Mutations in a minibinder against the ATP synthase epsilon chain

The target is the ATP synthase epsilon chain from Hyphomicrobiales.

Target sequence: MADTFTFELVSPEKLMLSGAAEIVTVPAVEGDMGVLSNHAPVMTSLRPGLVSVKMADGDETEYFVKGGFADITPDAVTVLAEFAIPRGELTSEMMAGQRKAAEEAMNAEKDENRKADHQSYLDQLTHFEETHL

Starting minibinder sequence: SEKKRMVKDWLKKRLGWSPKRNPDKEDEPPLLQYTFFDENGKEIDLEKLSDRQLKILRVVAAILAR

A model of the two together, with the target as the first chain:
Amino acid sequence: MADTFTFELVSPEKLMLSGAAEIVTVPAVEGDMGVLSNHAPVMTSLRPGLVSVKMADGDETEYFVKGGFADITPDAVTVLAEFAIPRGELTSEMMAGQRKAAEEAMNAEKDENRKADHQSYLDQLTHFEETHL
Amino acid sequence: SEKKRMVKDWLKKRLGWSPKRNPDKEDEPPLLQYTFFDENGKEIDLEKLSDRQLKILRVVAAILAR
Repeated sequence: MADTFTFELVSPEKLMLSGAAEIVTVPAVEGDMGVLSNHAPVMTSLRPGLVSVKMADGDETEYFVKGGFADITPDAVTVLAEFAIPRGELTSEMMAGQRKAAEEAMNAEKDENRKADHQSYLDQLTHFEETHL
Repeated sequence: SEKKRMVKDWLKKRLGWSPKRNPDKEDEPPLLQYTFFDENGKEIDLEKLSDRQLKILRVVAAILAR
């Protein structure tokens, strides 16, 4: 028996997943981060990528997320994401739309430091497409 | 609207903050479309937030602005 914690993934469209989990891996900006029960408190931004979760009932699922963050505590993990979808439902057409929106936001940005952030984000989306689609 | 309620509830529970929409700022980025207030009703000053807190509000605002 493994210890569990509360996991929640929330997107603009729906509550994607909520329940007791044994393990969650999030695509933190500093690297993939695996979370078990009693993890020290961490709040981190997420790069576009896969959130993988093993639920207490045995379900294992993956979600593509973008524009989100993870709020990690010893007894709970909360992921809020601007975009989230089960991996099996993700298409190249959807990713092209996300990349186009990021390009438009970058081109509209006037602050050179913020523009570089947009470029980095766009590069992360492209990398994900090249490695997973 | 259900997910917006959830995000607002999460924000209130976790940070004690509540958002109010700025109707005259529909053309602005999502973060600027909202003003956030603490549990005492005082406006949250975005310039005094840590990078972490600002990123939380950016995600929250993006969800609320949809």

All structures and binding changes here reflect a prediction model's assessment of each variant, not measurement.

1. The binder mutation M6I gives a far better predicted binder than the starting design and becomes the baseline, the design on which further mutations are made. The starting design cannot be placed reliably on the target, whereas in the variant I6, in helix 1, rests against target E8 and L15. A branched side chain, less flexible than methionine, may settle more readily on this strand surface, although there are no dependable earlier contacts for comparison.

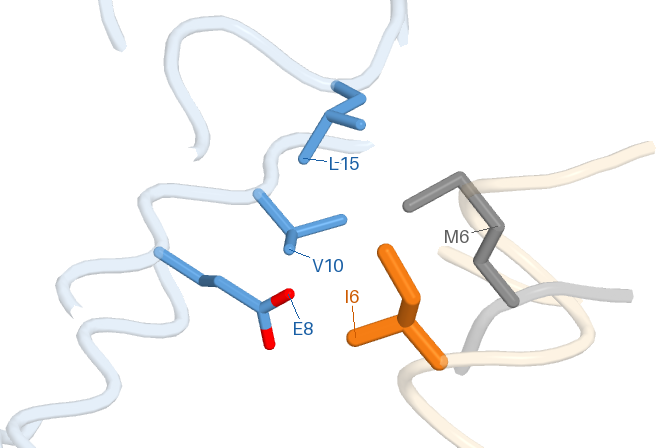
M6I, with the old side chain in gray, the new one in orange, and target E8, V10 and L15 in blue. Only one of the repeated predictions is pictured each time, with dashes for its possible hydrogen bonds; a bond that most other predictions lack is treated as absent in the text.

2. I63F, in helix 2, is predicted to destabilize the complex severely and is discarded. In the baseline, I63 lies on a largely nonpolar patch formed by target V10, S11, P12 and L80. With phenylalanine there, no reliable binding arrangement emerges. Both side chains are hydrophobic, so the likely difficulty is the size and shape of the ring.

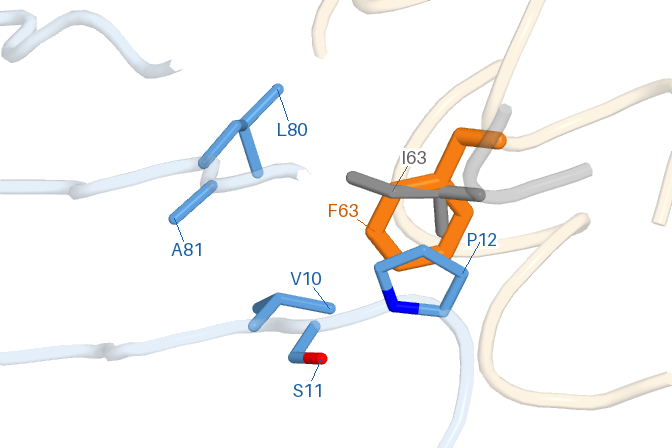
I63F beside target V10, S11, P12, L80 and A81.

3. I6Y leaves predicted binding about the same, and the baseline keeps I6. The tyrosine preserves the contact with target E8, exchanges L15 for V10 and T78, and forms a hydrogen bond to T78. The gains and the loss may offset each other, suggesting that binder position 6 has more than one way to meet the surface.

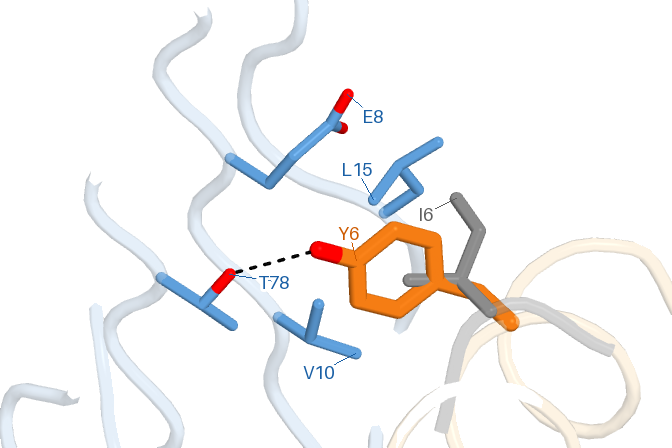
I6Y with target E8, V10, L15 and T78.

4. E2Q, near the start of helix 1, scores about level with the baseline and is not adopted. Glutamine lies against target L15 just as glutamate does, so the negative charge seems to matter little. Elsewhere, binder K55 gains a hydrogen bond to the backbone of target G68, with no evident net benefit.

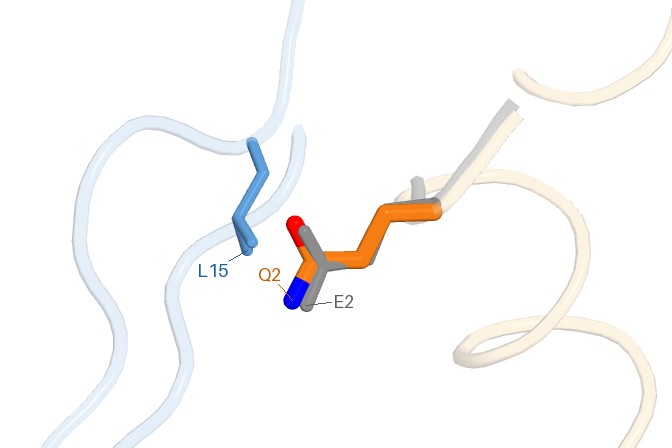
E2Q next to target L15.

5. R52E+K55Y+V59A+R66L is predicted to weaken binding greatly and is dropped. In helix 2, E52 loses the arginine's hydrogen bond to the backbone of target M43, and A59 keeps target F69 but no longer reaches L80, A81 or E82. In the binder's terminal loop, L66 gives up a salt bridge to target E13. These losses apparently outweigh the gains, which include hydrogen bonds from Y55 to the backbone of target L46 and G68, but no single mutation can be blamed.

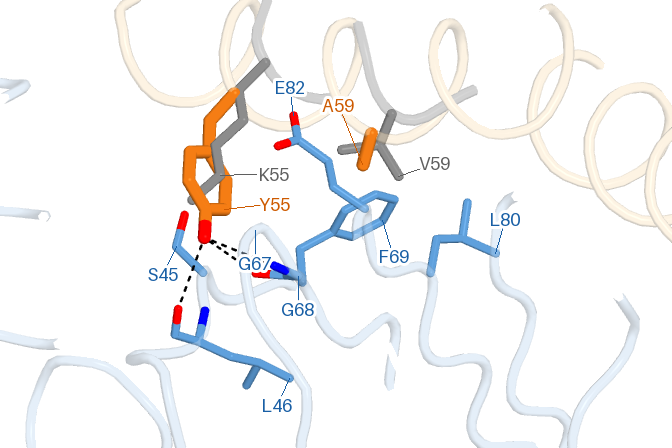
V59A and K55Y among target S45, L46, G67, G68, F69, L80 and E82.

6. K3R+V7Y+I56V+I63L is a far poorer predicted binder, and the baseline stands. In the baseline, binder K3 hydrogen-bonds to the backbone of target P12, while binder V7, I56 and I63 meet target V10, F69 and the patch around P12, respectively. The variant has no well-defined position on the target. V7Y adds the most bulk and the other mutations are conservative, but their effects cannot be separated.

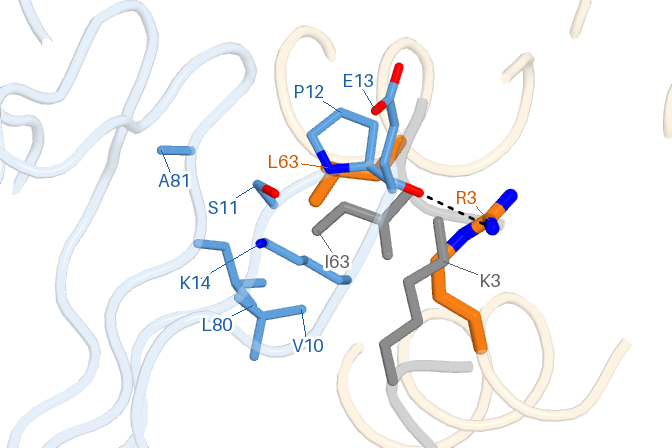
K3R and I63L near target V10 through K14, L80 and A81.

7. With K3Y, predicted binding is weaker, so the lysine stays. K3 lies along target K14 and L15 and hydrogen-bonds to the backbone of P12. The tyrosine spreads further, also touching target V10, P12 and E13, and its hydrogen bond goes to the E13 backbone instead. Wider contact seems not to replace what lysine offers this loop, perhaps a positive charge well placed against a backbone carbonyl.

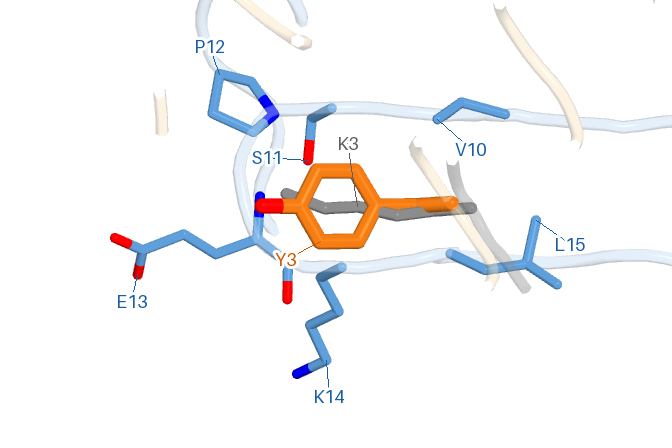
K3Y alongside the target segment from V10 to L15.

8. E2D+K55E+V60H+I63Q scores far below the baseline and is set aside. The baseline has binder E2 on target L15, binder K55 on target G67, and binder V60 just grazing target L80; the variant cannot be placed with any certainty. Bringing a polar glutamine to the nonpolar patch under I63 is one plausible cause, though the charge reversal at position 55 or the larger residue at 60 could contribute.

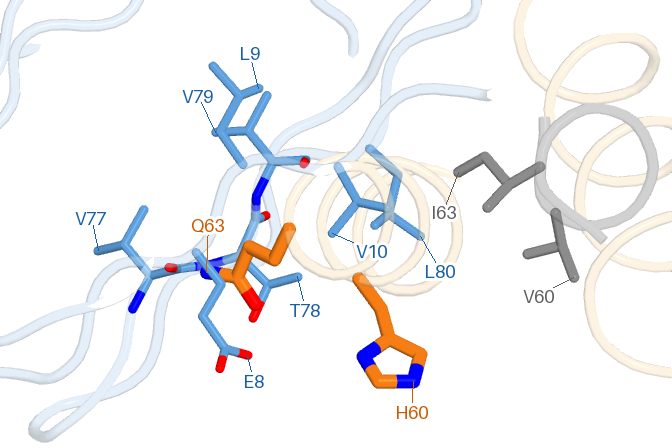
I63Q and V60H, superimposed on the baseline's pose, with target E8 through V10 and V77 through L80.

9. R14H+R52G+I56L+R66I is predicted to destabilize the complex and is not kept. In helix 1, H14 hydrogen-bonds to target D71 and touches M43, but lacks the arginine's salt bridge to D71. G52 loses the hydrogen bond to target M43, and I66 the salt bridge to target E13. L56 still meets target F69, although binder W10 no longer does. Removing three arginines and their polar interactions may together explain the decline.

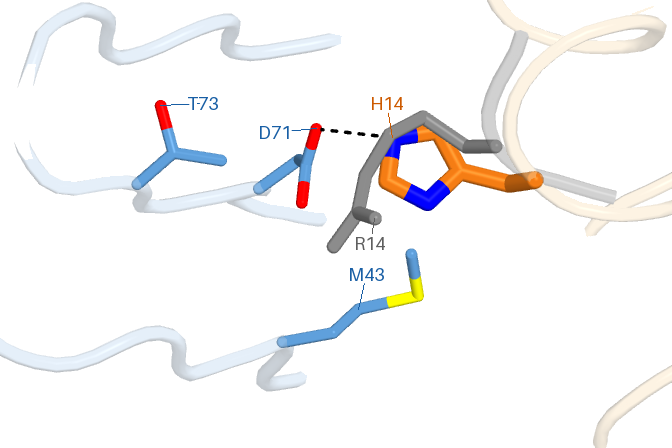
R14H facing target M43, D71 and T73.

10. K3I makes a much poorer predicted binder and is rejected. Isoleucine retains the contacts with target K14 and L15, but the hydrogen bond to the P12 backbone disappears. The effect spreads along helix 1, where binder E2, I6 and V7 lose their contacts with target L15, E8 and V10, respectively. The lysine therefore appears to help hold this end of the helix in position.

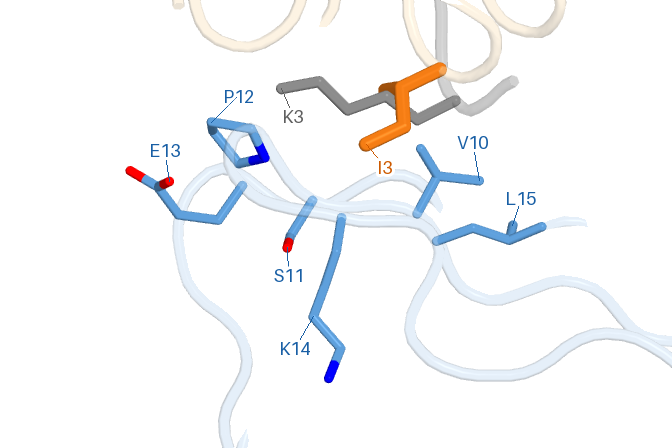
K3I with target V10, S11, P12, E13, K14 and L15.

11. For E2F+I6Y+R52L+V60A, predicted binding is far weaker, and the baseline is unchanged. The mutations affect both helices, at positions that touch target L15, E8, M43 and, faintly, L80. No trustworthy complex results, so contacts cannot explain the loss. Since I6Y alone is neutral, the cause presumably lies among the other mutations or in the combination.

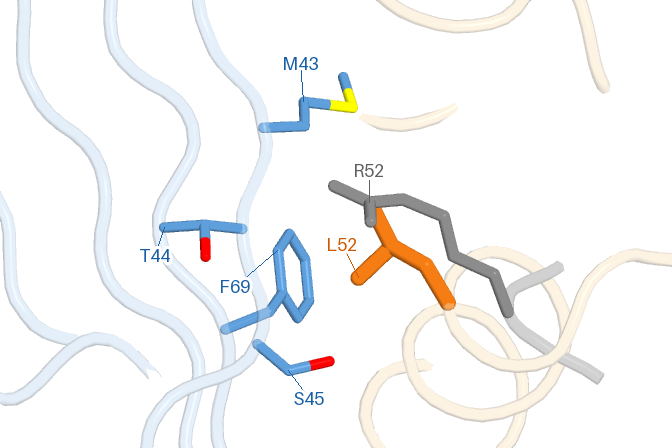
R52L near target M43, T44, S45 and F69.

12. K3L is predicted to weaken binding sharply, and K3 is again retained. A leucine side chain cannot hydrogen-bond to the backbone of target P12, and the binder no longer finds a dependable orientation. Tyrosine, isoleucine and leucine all fall short as single mutations here, and tyrosine, which still bonds to the loop, costs least. This pattern suggests that a hydrogen-bond donor matters more than hydrophobic bulk.

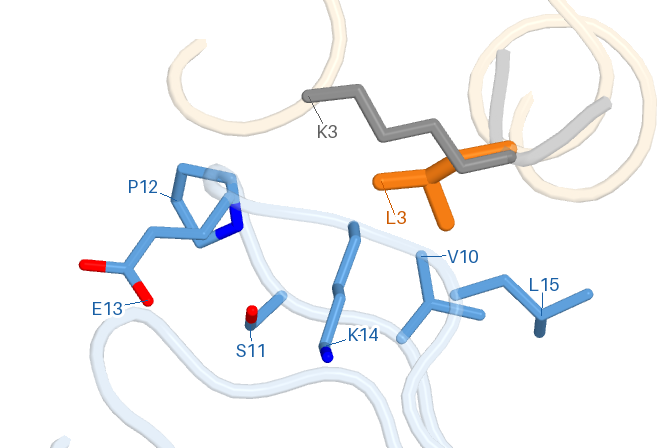
K3L, overlaid on the baseline's pose, beside target V10 through L15.

13. E2Q+R14P+V59Y+I63V scores far below the baseline and is discarded. The variant's placement is too uncertain to assign contacts. Proline cannot make the salt bridge from R14 to target D71 and tends to disrupt helices, while tyrosine may crowd the place V59 occupies among target F69, L80, A81 and E82. I63V also shortens a packing side chain. Only E2Q has been seen alone, where it makes little difference.

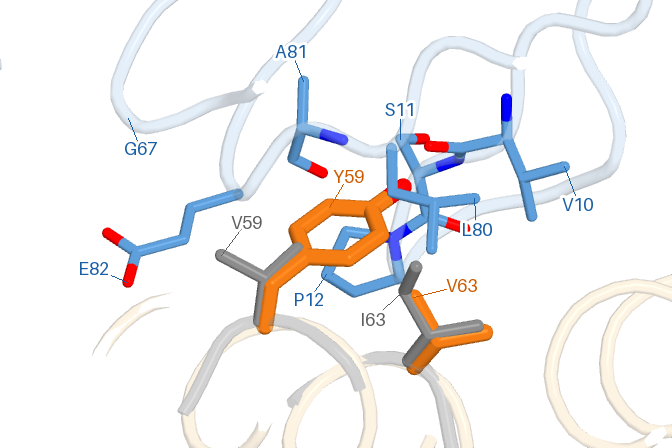
V59Y and I63V, placed on the baseline's pose, with target V10 through P12, G67 and L80 through E82.

14. R14Y is predicted to destabilize the complex greatly, so the arginine remains. Tyrosine touches target M43 and D71 and hydrogen-bonds to D71, but the salt bridge is gone, and binder R52 stops packing against target M43. A neutral hydrogen bond seems a poor substitute for a charge pair at this aspartate, a reading consistent with the histidine in variant 9.

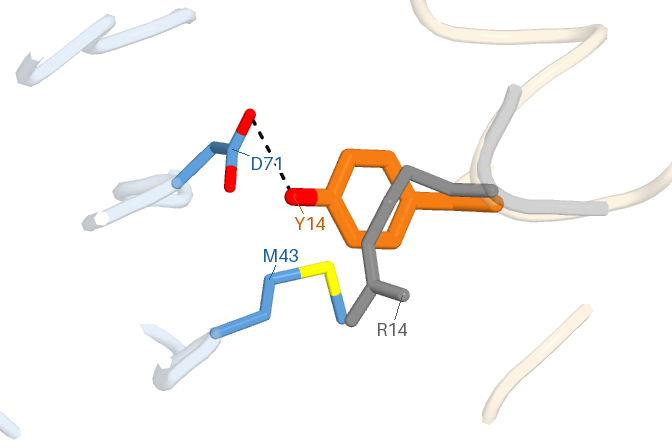
R14Y with target M43 and D71, the earlier binder superimposed on the new pose.

15. V7T is predicted to strengthen binding and joins M6I in the new baseline. Valine, in helix 1, sits against target V10, whereas threonine only brushes V10 and L80. The two side chains have nearly the same shape, with a hydroxyl replacing a methyl group. No new hydrogen bond to the target appears, and the contacts do not account for the improvement.

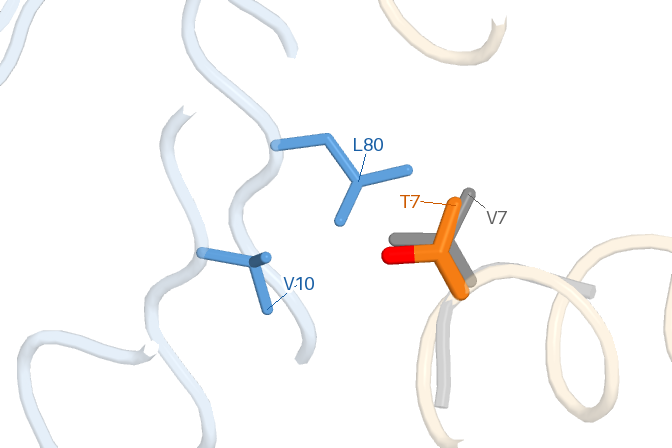
V7T beside target V10 and L80.

16. E2M+I56Q+I63V+R66L is a poorer predicted binder than the new baseline and is not carried forward. M2, Q56 and L66 keep their predecessors' target partners, and binder A62 gains a contact with target P12, but the shorter V63 no longer reaches target L80. That gap, or a polar glutamine against the ring of target F69, could underlie the loss; neither is tested alone.

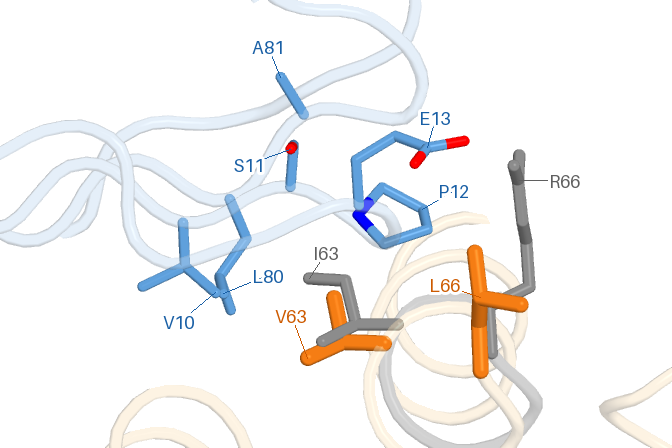
I63V and R66L with target V10 through E13, L80 and A81.

17. With W10L+R52L+K55T+V59T, predicted binding is stronger, and all four mutations enter the baseline. In helix 1, L10 keeps target F69, D71 and T78, while giving up the tryptophan's contacts with M43 and L80 and its hydrogen bond to D71. In helix 2, L52 trades a hydrogen bond to the target backbone for packing along M43, T44 and S45. T55 settles on target G68, which lysine only skims, and T59 adds G68 to the valine's contacts. Binder T7, R14 and R58 also gain packing on target L80, M43 and E82, respectively. Smaller side chains may let the helices seat more closely, but the credit belongs to the set, especially as R52L also appears in the much poorer variant 11.

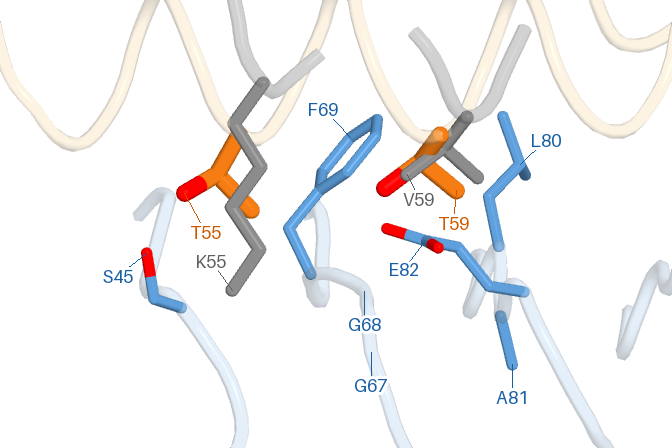
V59T and K55T among target S45, G67 through F69 and L80 through E82.

The best design overall is variant 17, which carries M6I+V7T+W10L+R52L+K55T+V59T. It is a far better predicted binder than the starting design, and its interface is modelled with confidence.

Final sequence: SEKKRITKDLLKKRLGWSPKRNPDKEDEPPLLQYTFFDENGKEIDLEKLSDLQLTILRTVAAILAR

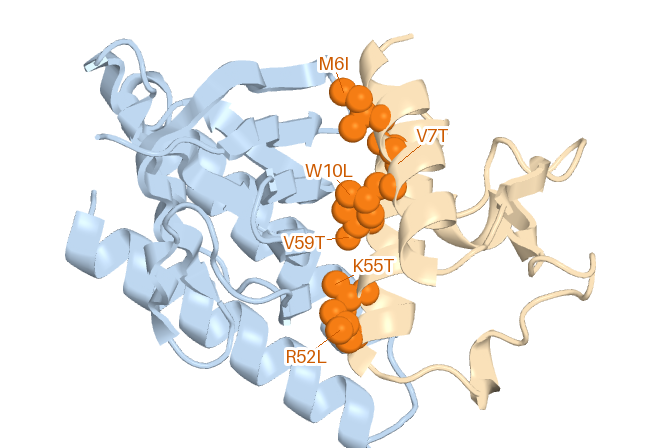
The final complex, with the target in pale blue, the binder in pale orange, and side chains that differ from the start as orange spheres.

The predictions favor a binder that covers this target's strands with compact side chains and has two positively charged anchors on helix 1. One is K3, which hydrogen-bonds to the backbone of target P12; the other is R14, which pairs with target D71. Every uncharged replacement tried alone at either position weakens predicted binding. Between them, position 6 accepts isoleucine or tyrosine, threonine is preferred to valine at 7, and leucine serves at 10 within the final combination.

On helix 2, the predictions favor isoleucine at 63, against target V10, S11, P12 and L80. Phenylalanine is strongly disfavored there, and leucine, valine and glutamine appear only in poorer combinations. L52 and I56 supply nonpolar contact around target M43 and F69, while the small T55 and T59 lie close to target G68, with T59 also reaching F69 and L80 through E82. Support for these four positions comes only from combined mutations.

The changes to avoid, as far as the predictions go, are removing either charged anchor and enlarging position 63; with less certainty, so are making position 59 much larger or smaller and making position 56 polar. Added contact is not enough in itself: tyrosine at binder position 3 or 14 touches more of the target, yet gives a poorer predicted binder.